Biochemist: How does the starting antibody Fv sit on its target, the tellurite resistance protein TerB from Planctomycetota?

Target: MPHLKQLKSELLSDGVISPNEVARIRRHIEQDGALDFDDVAFLVELIGEAGEVCPEFDELFLPLMRHVLLKDGKIDLDEQAILVEMLIAGGSIRPSELKLLRDLQIEATETTPGFEKLCQTLDAIPAR

Starting design: VH: QVQLVQSGAEVKKPGASVKVSCKGSGYTNTYDKYHWVRQAPGQRLEWIGEIRIFSKIARYNQKFKGRVTLTVDISASTAYMELSSLRSEDTAVYYCAREFLTEFYLAIWGQGTLVTVSS VL: DVVMTQSPLSLPVTPGEPASISCRSSQSPLAPFLPLFLNWYLQKPGQSPQLLIYGASNRASGVPDRFSGSGSGTDFTLKISRVEAEDVGVYYCMQLLQIPSTFGQGTKVEIK

Predicted structure:
Amino acid sequence: MPHLKQLKSELLSDGVISPNEVARIRRHIEQDGALDFDDVAFLVELIGEAGEVCPEFDELFLPLMRHVLLKDGKIDLDEQAILVEMLIAGGSIRPSELKLLRDLQIEATETTPGFEKLCQTLDAIPAR
Amino acid sequence: QVQLVQSGAEVKKPGASVKVSCKGSGYTNTYDKYHWVRQAPGQRLEWIGEIRIFSKIARYNQKFKGRVTLTVDISASTAYMELSSLRSEDTAVYYCAREFLTEFYLAIWGQGTLVTVSS
Amino acid sequence: DVVMTQSPLSLPVTPGEPASISCRSSQSPLAPFLPLFLNWYLQKPGQSPQLLIYGASNRASGVPDRFSGSGSGTDFTLKISRVEAEDVGVYYCMQLLQIPSTFGQGTKVEIK
């Protein structure tokens, strides 16, 4: 299997994650056979290091986040950690990330106090 | 009981490198971070960067980009900060600190390591 | 970078009197989350920083109840209801939200 560090280097050669690069990421993840926190952590790292990501990236990323984070139906401290990293990685708050957090809050059977505070903070953000 | 013990003081010449170690204990969370902070004489605390223990993903203050490298040896419970191309302005006490993910703060700090850069 | 601005920078106090320290952040795209990541530290002479307040208003374990934190948005305050001799040192606010994480200038509290 290719090393995740090597794949990252290839994908970030021009500082933008394009739709073609998203297709490469999708095939790599599907060939691994198991979706886990390492896959999610890799994608969060890409958000933080790329200058820009495309809508196709979110079409891959957000369902993967939901699948991995809700595997047992719970948001515990590890899931809270990766969600915080996602929110701060890009340096701004993306609408798709807000929707993800609200969806997780609705669907999870258990959450943490920290996760609930994150969601309460989002409720204070003005709709525009 | 979590404690952070740093390596001893160092005297370096301009252009050299320094590597400071920070030995910790009590890993119970896969997503905890080590942070590195410095304080030049009479100056405020200045954040250098962070490294997540499990993933080894590091983030850096852009001020130090290209000169600082953060690493962690999980089996030795030790974090490292290496700063290259030292200048006299890098004379400072260097601290490691541990972020426990549940609380969003730097709860435990090392004792500090004085690095002196002089000709 | 998010700039943290403290006031005052020097605060001589008489033992038993209150003290108040202000911290204000510059603008940030992540500002709605700032109170969750706003922390206060005390650095006593010759020591490492120690956590006093996390999440703007929560006292860390073992911190006396004479210390309190408050604030919202970009404006935060640390109060000491009755200063004691052991409270001398430099107080820092810090944001752990937006990279690079940043500290205020520090407020030196000393007994006069």

Structural biologist: Every structure and outcome discussed here is computed rather than measured. Numbering is sequential along each chain, with H: and L: marking the antibody's heavy and light chains; unprefixed residues are the target's.

In CDR-L1, L:Leu30 and L:Phe33 cover a hydrophobic patch around Leu87, Ile88 and Ile93. CDR-H3 lies along the helix bearing Leu77, Ala81 and Val84. H:Lys33 and H:Arg52 form salt bridges with Glu85, which also has the like-charged H:Glu50 nearby. This design is our reference until a variant outranks it.

Biochemist: What happens with H:tyrosine 31 to tryptophan?

Structural biologist: This CDR-H1 tyrosine rests against Phe37 and Asp78. Predicted affinity is about the same, so the reference stands. Tryptophan keeps Phe37 and trades Asp78 for Ala41 and Ile82, apparently an even exchange.

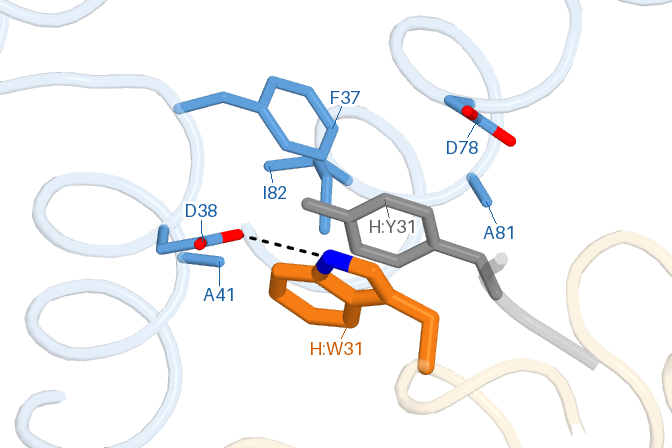
H:tyrosine 31 to tryptophan near Phe37, Ala41, Asp78 and Ile82, with the old side chain gray, the new one orange and target residues blue. Throughout, dashed lines are the polar contacts of just the one model drawn; the text follows the consensus of the predictions, so the two can differ.

Biochemist: And L:phenylalanine 37 to tryptophan?

Structural biologist: The phenylalanine, in CDR-L1, sits on Val84. With tryptophan the modelled interaction gets weaker. No reliable pose emerges, so I can only suggest that the double ring is too bulky for this spot.

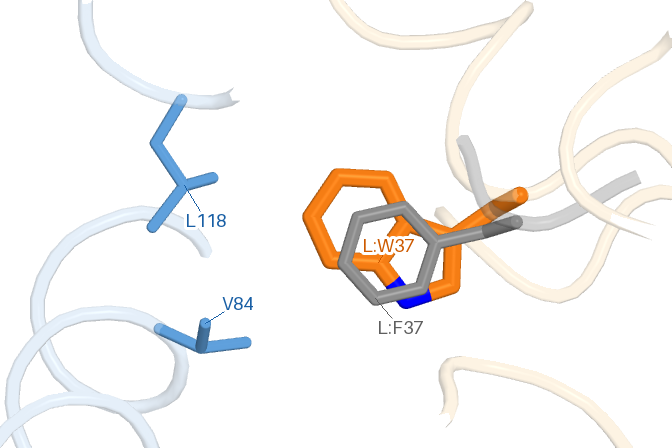
L:phenylalanine 37 to tryptophan, with Val84 and Leu118.

Biochemist: What about pairing H:tyrosine 31 to phenylalanine with L:phenylalanine 33 to tyrosine?

Structural biologist: H:Tyr31 touches Phe37 and Asp78, while L:Phe33 lies among Leu87, Ile93, Leu118, Thr121 and Leu122. The pair is expected to hurt, and the antibody's placement becomes uncertain. Putting a hydroxyl into that largely nonpolar patch may be costly, but the two mutations' effects cannot be separated.

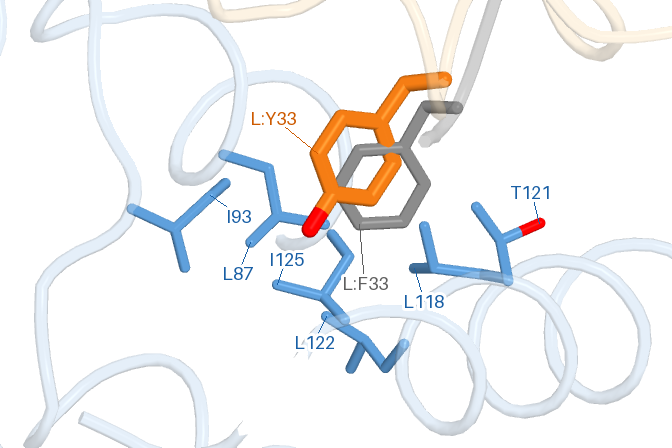
L:phenylalanine 33 to tyrosine among Leu87, Ile93, Leu118 and Leu122.

Biochemist: How does H:lysine 33 to tyrosine fare?

Structural biologist: That CDR-H1 lysine makes a salt bridge to Glu85. Predicted affinity is lower with tyrosine. There is no trustworthy structure to inspect, but a neutral ring cannot replace the charge, which may also offset repulsion between H:Glu50 and Glu85.

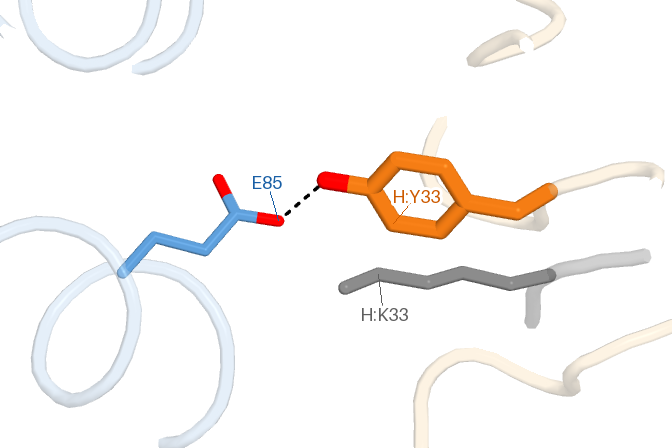
H:lysine 33 to tyrosine beside Glu85.

Biochemist: In CDR-H2, what of H:phenylalanine 54 to asparagine together with H:arginine 59 to tyrosine?

Structural biologist: Both original residues make only glancing contact, H:Phe54 with Asp38 and H:Arg59 with Val44, Glu45, Glu49 and Glu85. The modelled interaction gets weaker, and the complex has no dependable geometry. Losing a positive charge near three glutamates could matter, as could losing the phenyl ring at H:54.

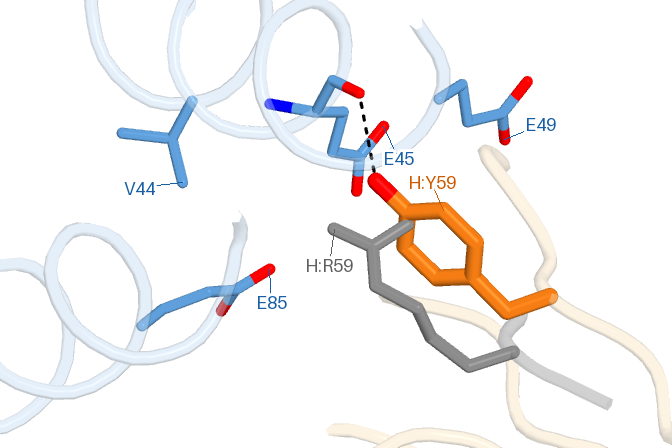
H:arginine 59 to tyrosine, with Val44, Glu45, Glu49 and Glu85.

Biochemist: What does L:proline 29 to leucine do?

Structural biologist: The proline leans on Ser92 in a target loop. This mutation is expected to hurt. Where the leucine would sit is unclear; since proline restricts the backbone, it may be holding CDR-L1 in a useful shape.

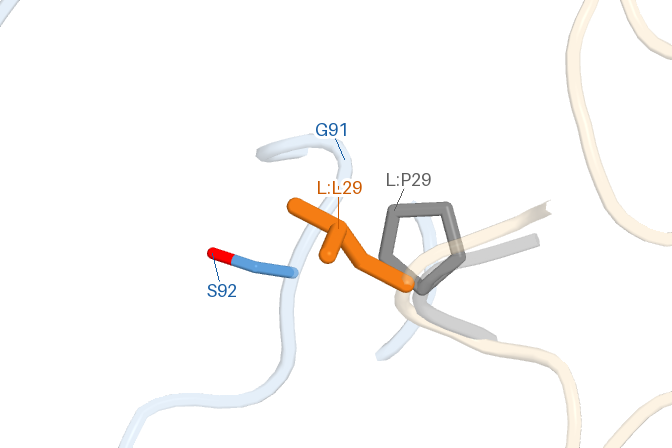
L:proline 29 to leucine beside Gly91 and Ser92.

Biochemist: And next door, L:leucine 30 to valine?

Structural biologist: The leucine nestles against Ile88, Gly91, Ser92 and Ile93. Predicted affinity is lower, with no convincing pose. Valine is also hydrophobic, but it is shorter and branches closer to the backbone, so it probably cannot span the same surface.

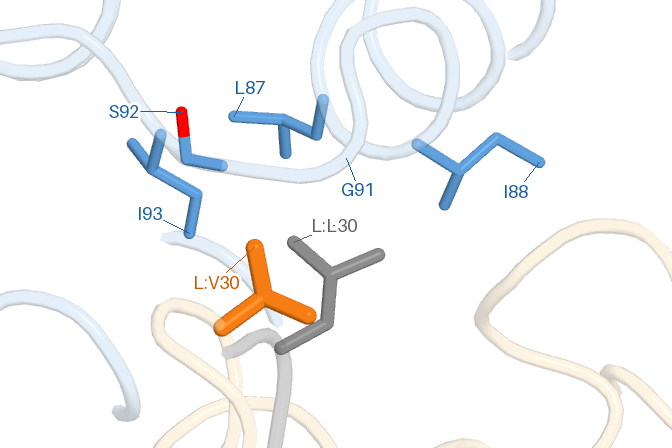
L:leucine 30 to valine, with Ile88, Gly91, Ser92 and Ile93.

Biochemist: What about H:tyrosine 31 to aspartate?

Structural biologist: The reference is still the starting design, with this ring against Phe37 and Asp78. The modelled interaction is essentially unchanged, and tyrosine stays. Aspartate finds no lasting partner, and L:Leu30 loses its contact with Ile88. Since both a larger ring and a small acid are tolerated, H:31 seems to contribute little in this pose.

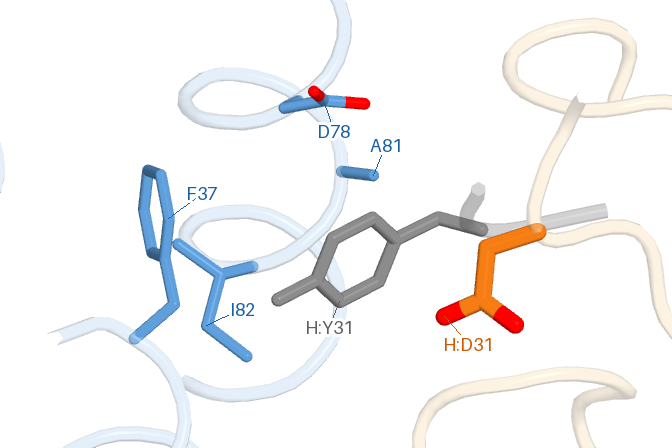
H:tyrosine 31 to aspartate near Phe37 and Asp78.

Biochemist: How about H:lysine 56 to glutamate?

Structural biologist: This CDR-H2 lysine has no consistent contact with the target. Predicted affinity is much higher with glutamate, and this variant becomes the reference. H:Glu56 lies against Lys5 and forms a salt bridge with it, and the pose shifts. H:Tyr31 now touches and hydrogen-bonds to Asp38, H:Arg52 meets Glu45, and H:Glu50 is no longer close to Glu85, although L:Leu36 leaves Lys117. The charge reversal plausibly turns repulsion from Lys5 into attraction and lets the whole interface settle differently.

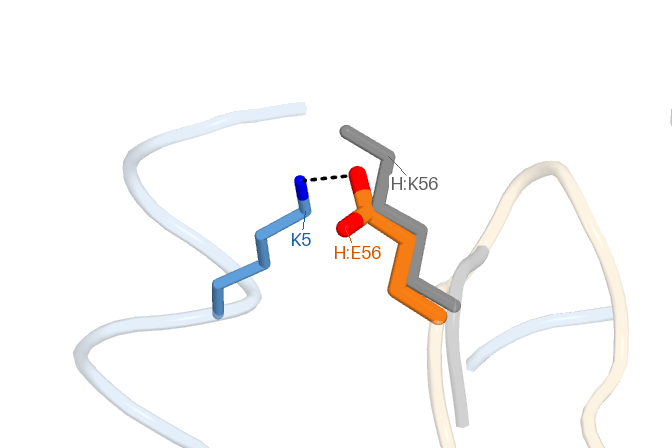
H:lysine 56 to glutamate beside Lys5, with the old binder laid onto the new pose.

Biochemist: From there, what follows from L:phenylalanine 37 to tyrosine?

Structural biologist: In this reference the ring contacts Val84 and Ile88. The modelled interaction gets much weaker. Tyrosine keeps both partners, while H:Ser55 gains Phe42 and L:Phe33 loses Thr121. Those changes hardly explain so large a drop; one possibility is that the hydroxyl is buried without a hydrogen-bond partner.

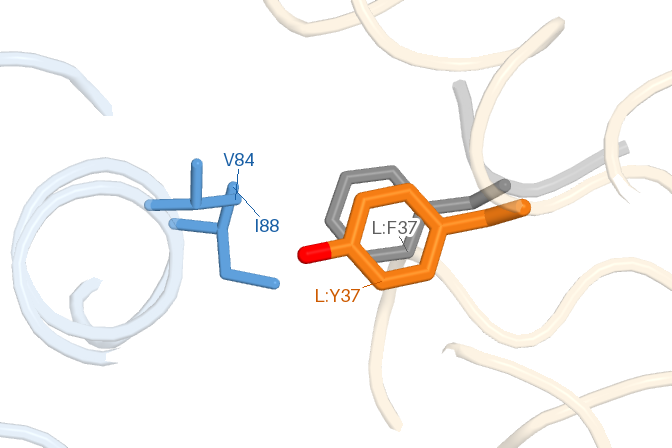
L:phenylalanine 37 to tyrosine, with Val84 and Ile88.

Biochemist: And L:phenylalanine 33 to leucine combined with L:isoleucine 99 to threonine?

Structural biologist: L:Phe33 still contacts Leu87, Ile93, Leu118, Thr121 and Leu122, whereas L:Ile99, in CDR-L3, has no stable target partner. The combination is expected to help, and both mutations enter the reference. Leucine retains only Ile93, and threonine makes no steady contact either. L:Pro29 regains Ser92, while H:Arg59 loses a hydrogen bond to the Gly48 backbone. The contacts don't account for the gain, and neither mutation can be credited alone.

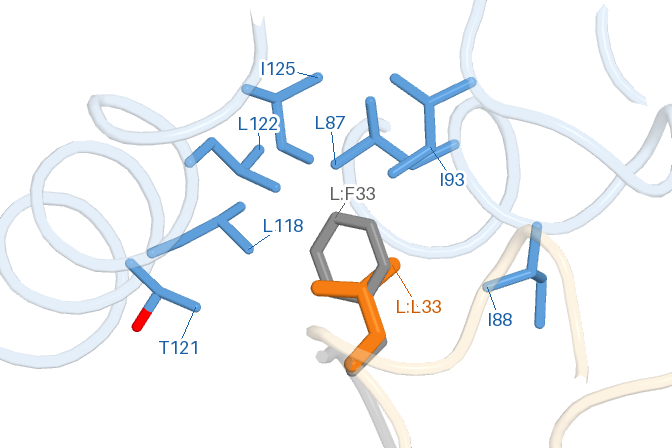
L:phenylalanine 33 to leucine, with Leu87, Ile93, Leu118, Thr121 and Leu122.

Biochemist: What about H:arginine 59 to alanine plus L:leucine 36 to glutamine?

Structural biologist: The arginine now rests on Gly48, and the CDR-L1 leucine just grazes Leu118. Predicted affinity is lower, so neither mutation is kept. Alanine loses hold of the target, and glutamine only brushes Val84 and Leu118. The salt bridge from H:Glu56 to Lys5, which comes and goes between models, reappears. Losing the arginine's reach may be responsible, though the glutamine could contribute.

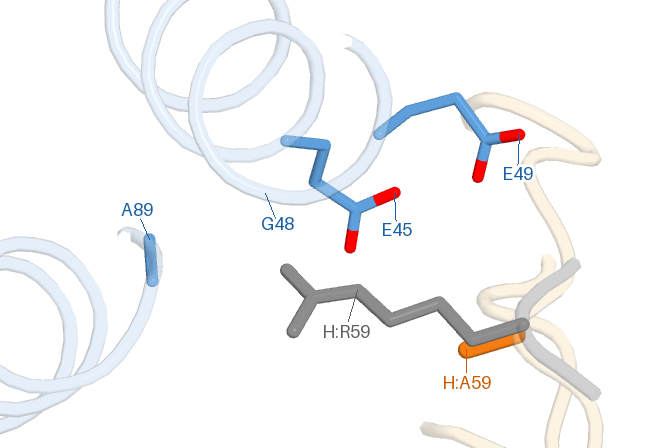
H:arginine 59 to alanine, with Glu45, Gly48 and Glu49.

Biochemist: And H:arginine 59 to serine by itself?

Structural biologist: Again the arginine starts against Gly48. The modelled interaction gets weaker, so arginine stays. Serine has no regular contact, and the pose shifts: H:Arg52 loses its packing and salt bridge with Glu45, and the H:Phe54 backbone loses a hydrogen bond to Lys5, while L:Leu36 picks up Leu118 and Thr121. The long, positive side chain probably helps position CDR-H2 on this acidic surface, which fits all three variants that replace it.

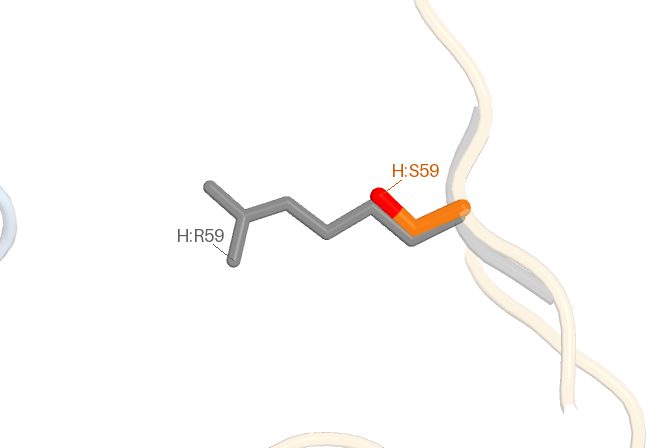
H:arginine 59 to serine, with the old binder laid onto the new pose.

Biochemist: What does H:leucine 101 to phenylalanine do?

Structural biologist: This CDR-H3 leucine touches Ala81. With phenylalanine, predicted affinity is much higher, making this variant the reference. The ring keeps Ala81 and reaches Phe37 and Asp78. H:Thr102 moves from Leu77 to Ala81, and L:Leu97 loses Ile88. Alanine's small side chain likely leaves room for a broad ring that bridges two target helices.

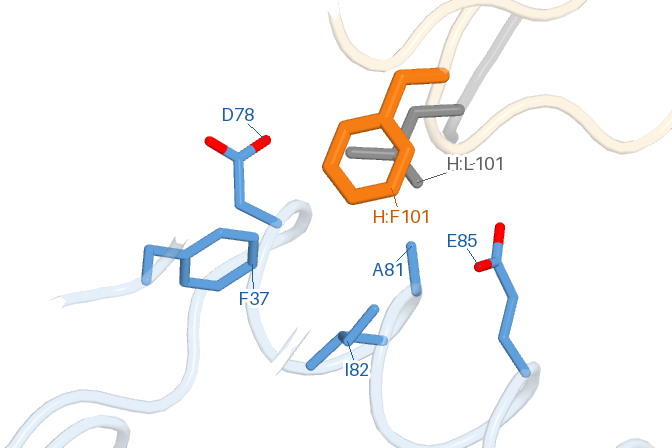
H:leucine 101 to phenylalanine, with Phe37, Asp78 and Ala81.

Biochemist: Which design comes out best overall?

Structural biologist: That one, with predicted affinity far higher than the start's and a confidently modelled interface. It carries H:lysine 56 to glutamate, H:leucine 101 to phenylalanine, L:phenylalanine 33 to leucine and L:isoleucine 99 to threonine.

Final design: VH: QVQLVQSGAEVKKPGASVKVSCKGSGYTNTYDKYHWVRQAPGQRLEWIGEIRIFSEIARYNQKFKGRVTLTVDISASTAYMELSSLRSEDTAVYYCAREFFTEFYLAIWGQGTLVTVSS VL: DVVMTQSPLSLPVTPGEPASISCRSSQSPLAPLLPLFLNWYLQKPGQSPQLLIYGASNRASGVPDRFSGSGSGTDFTLKISRVEAEDVGVYYCMQLLQTPSTFGQGTKVEIK

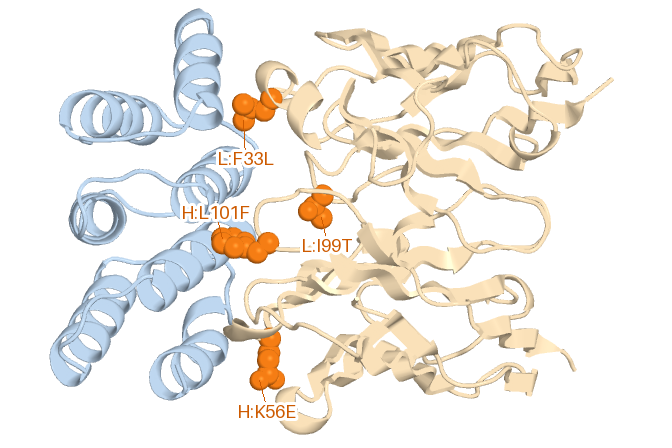
The whole final complex, with the target pale blue, the binder pale orange and side chains that differ from the start as orange spheres.

Biochemist: So what does this target want from a binder?

Structural biologist: The predictions favor matched charges in CDR-H2: H:Arg52 pairing with Glu45 and Glu85, H:Arg59 reaching Gly48, and glutamate over lysine at H:56, near Lys5 and Lys8. In the final model H:Glu56 hydrogen-bonds to Lys8 through its backbone, so local charge may matter more than any one salt bridge.

They also favor well-fitted hydrophobic side chains. An aromatic ring at H:101 spans Phe37 and Ala81, while H:Phe54 and H:Ile57 meet Phe42 and H:Phe104 covers Val84. On the light chain, L:Pro29, L:Leu30 and L:Leu33 line the stretch from Leu87 to Ile93, and L:Phe37 sits on Val84 and Ile88.

H:31 appears tolerant, at least in the starting pose. The models argue against enlarging L:Phe37 or giving it a hydroxyl, shortening L:Leu30, swapping L:Pro29 for leucine, and giving up the positive side chains at H:33 and H:59.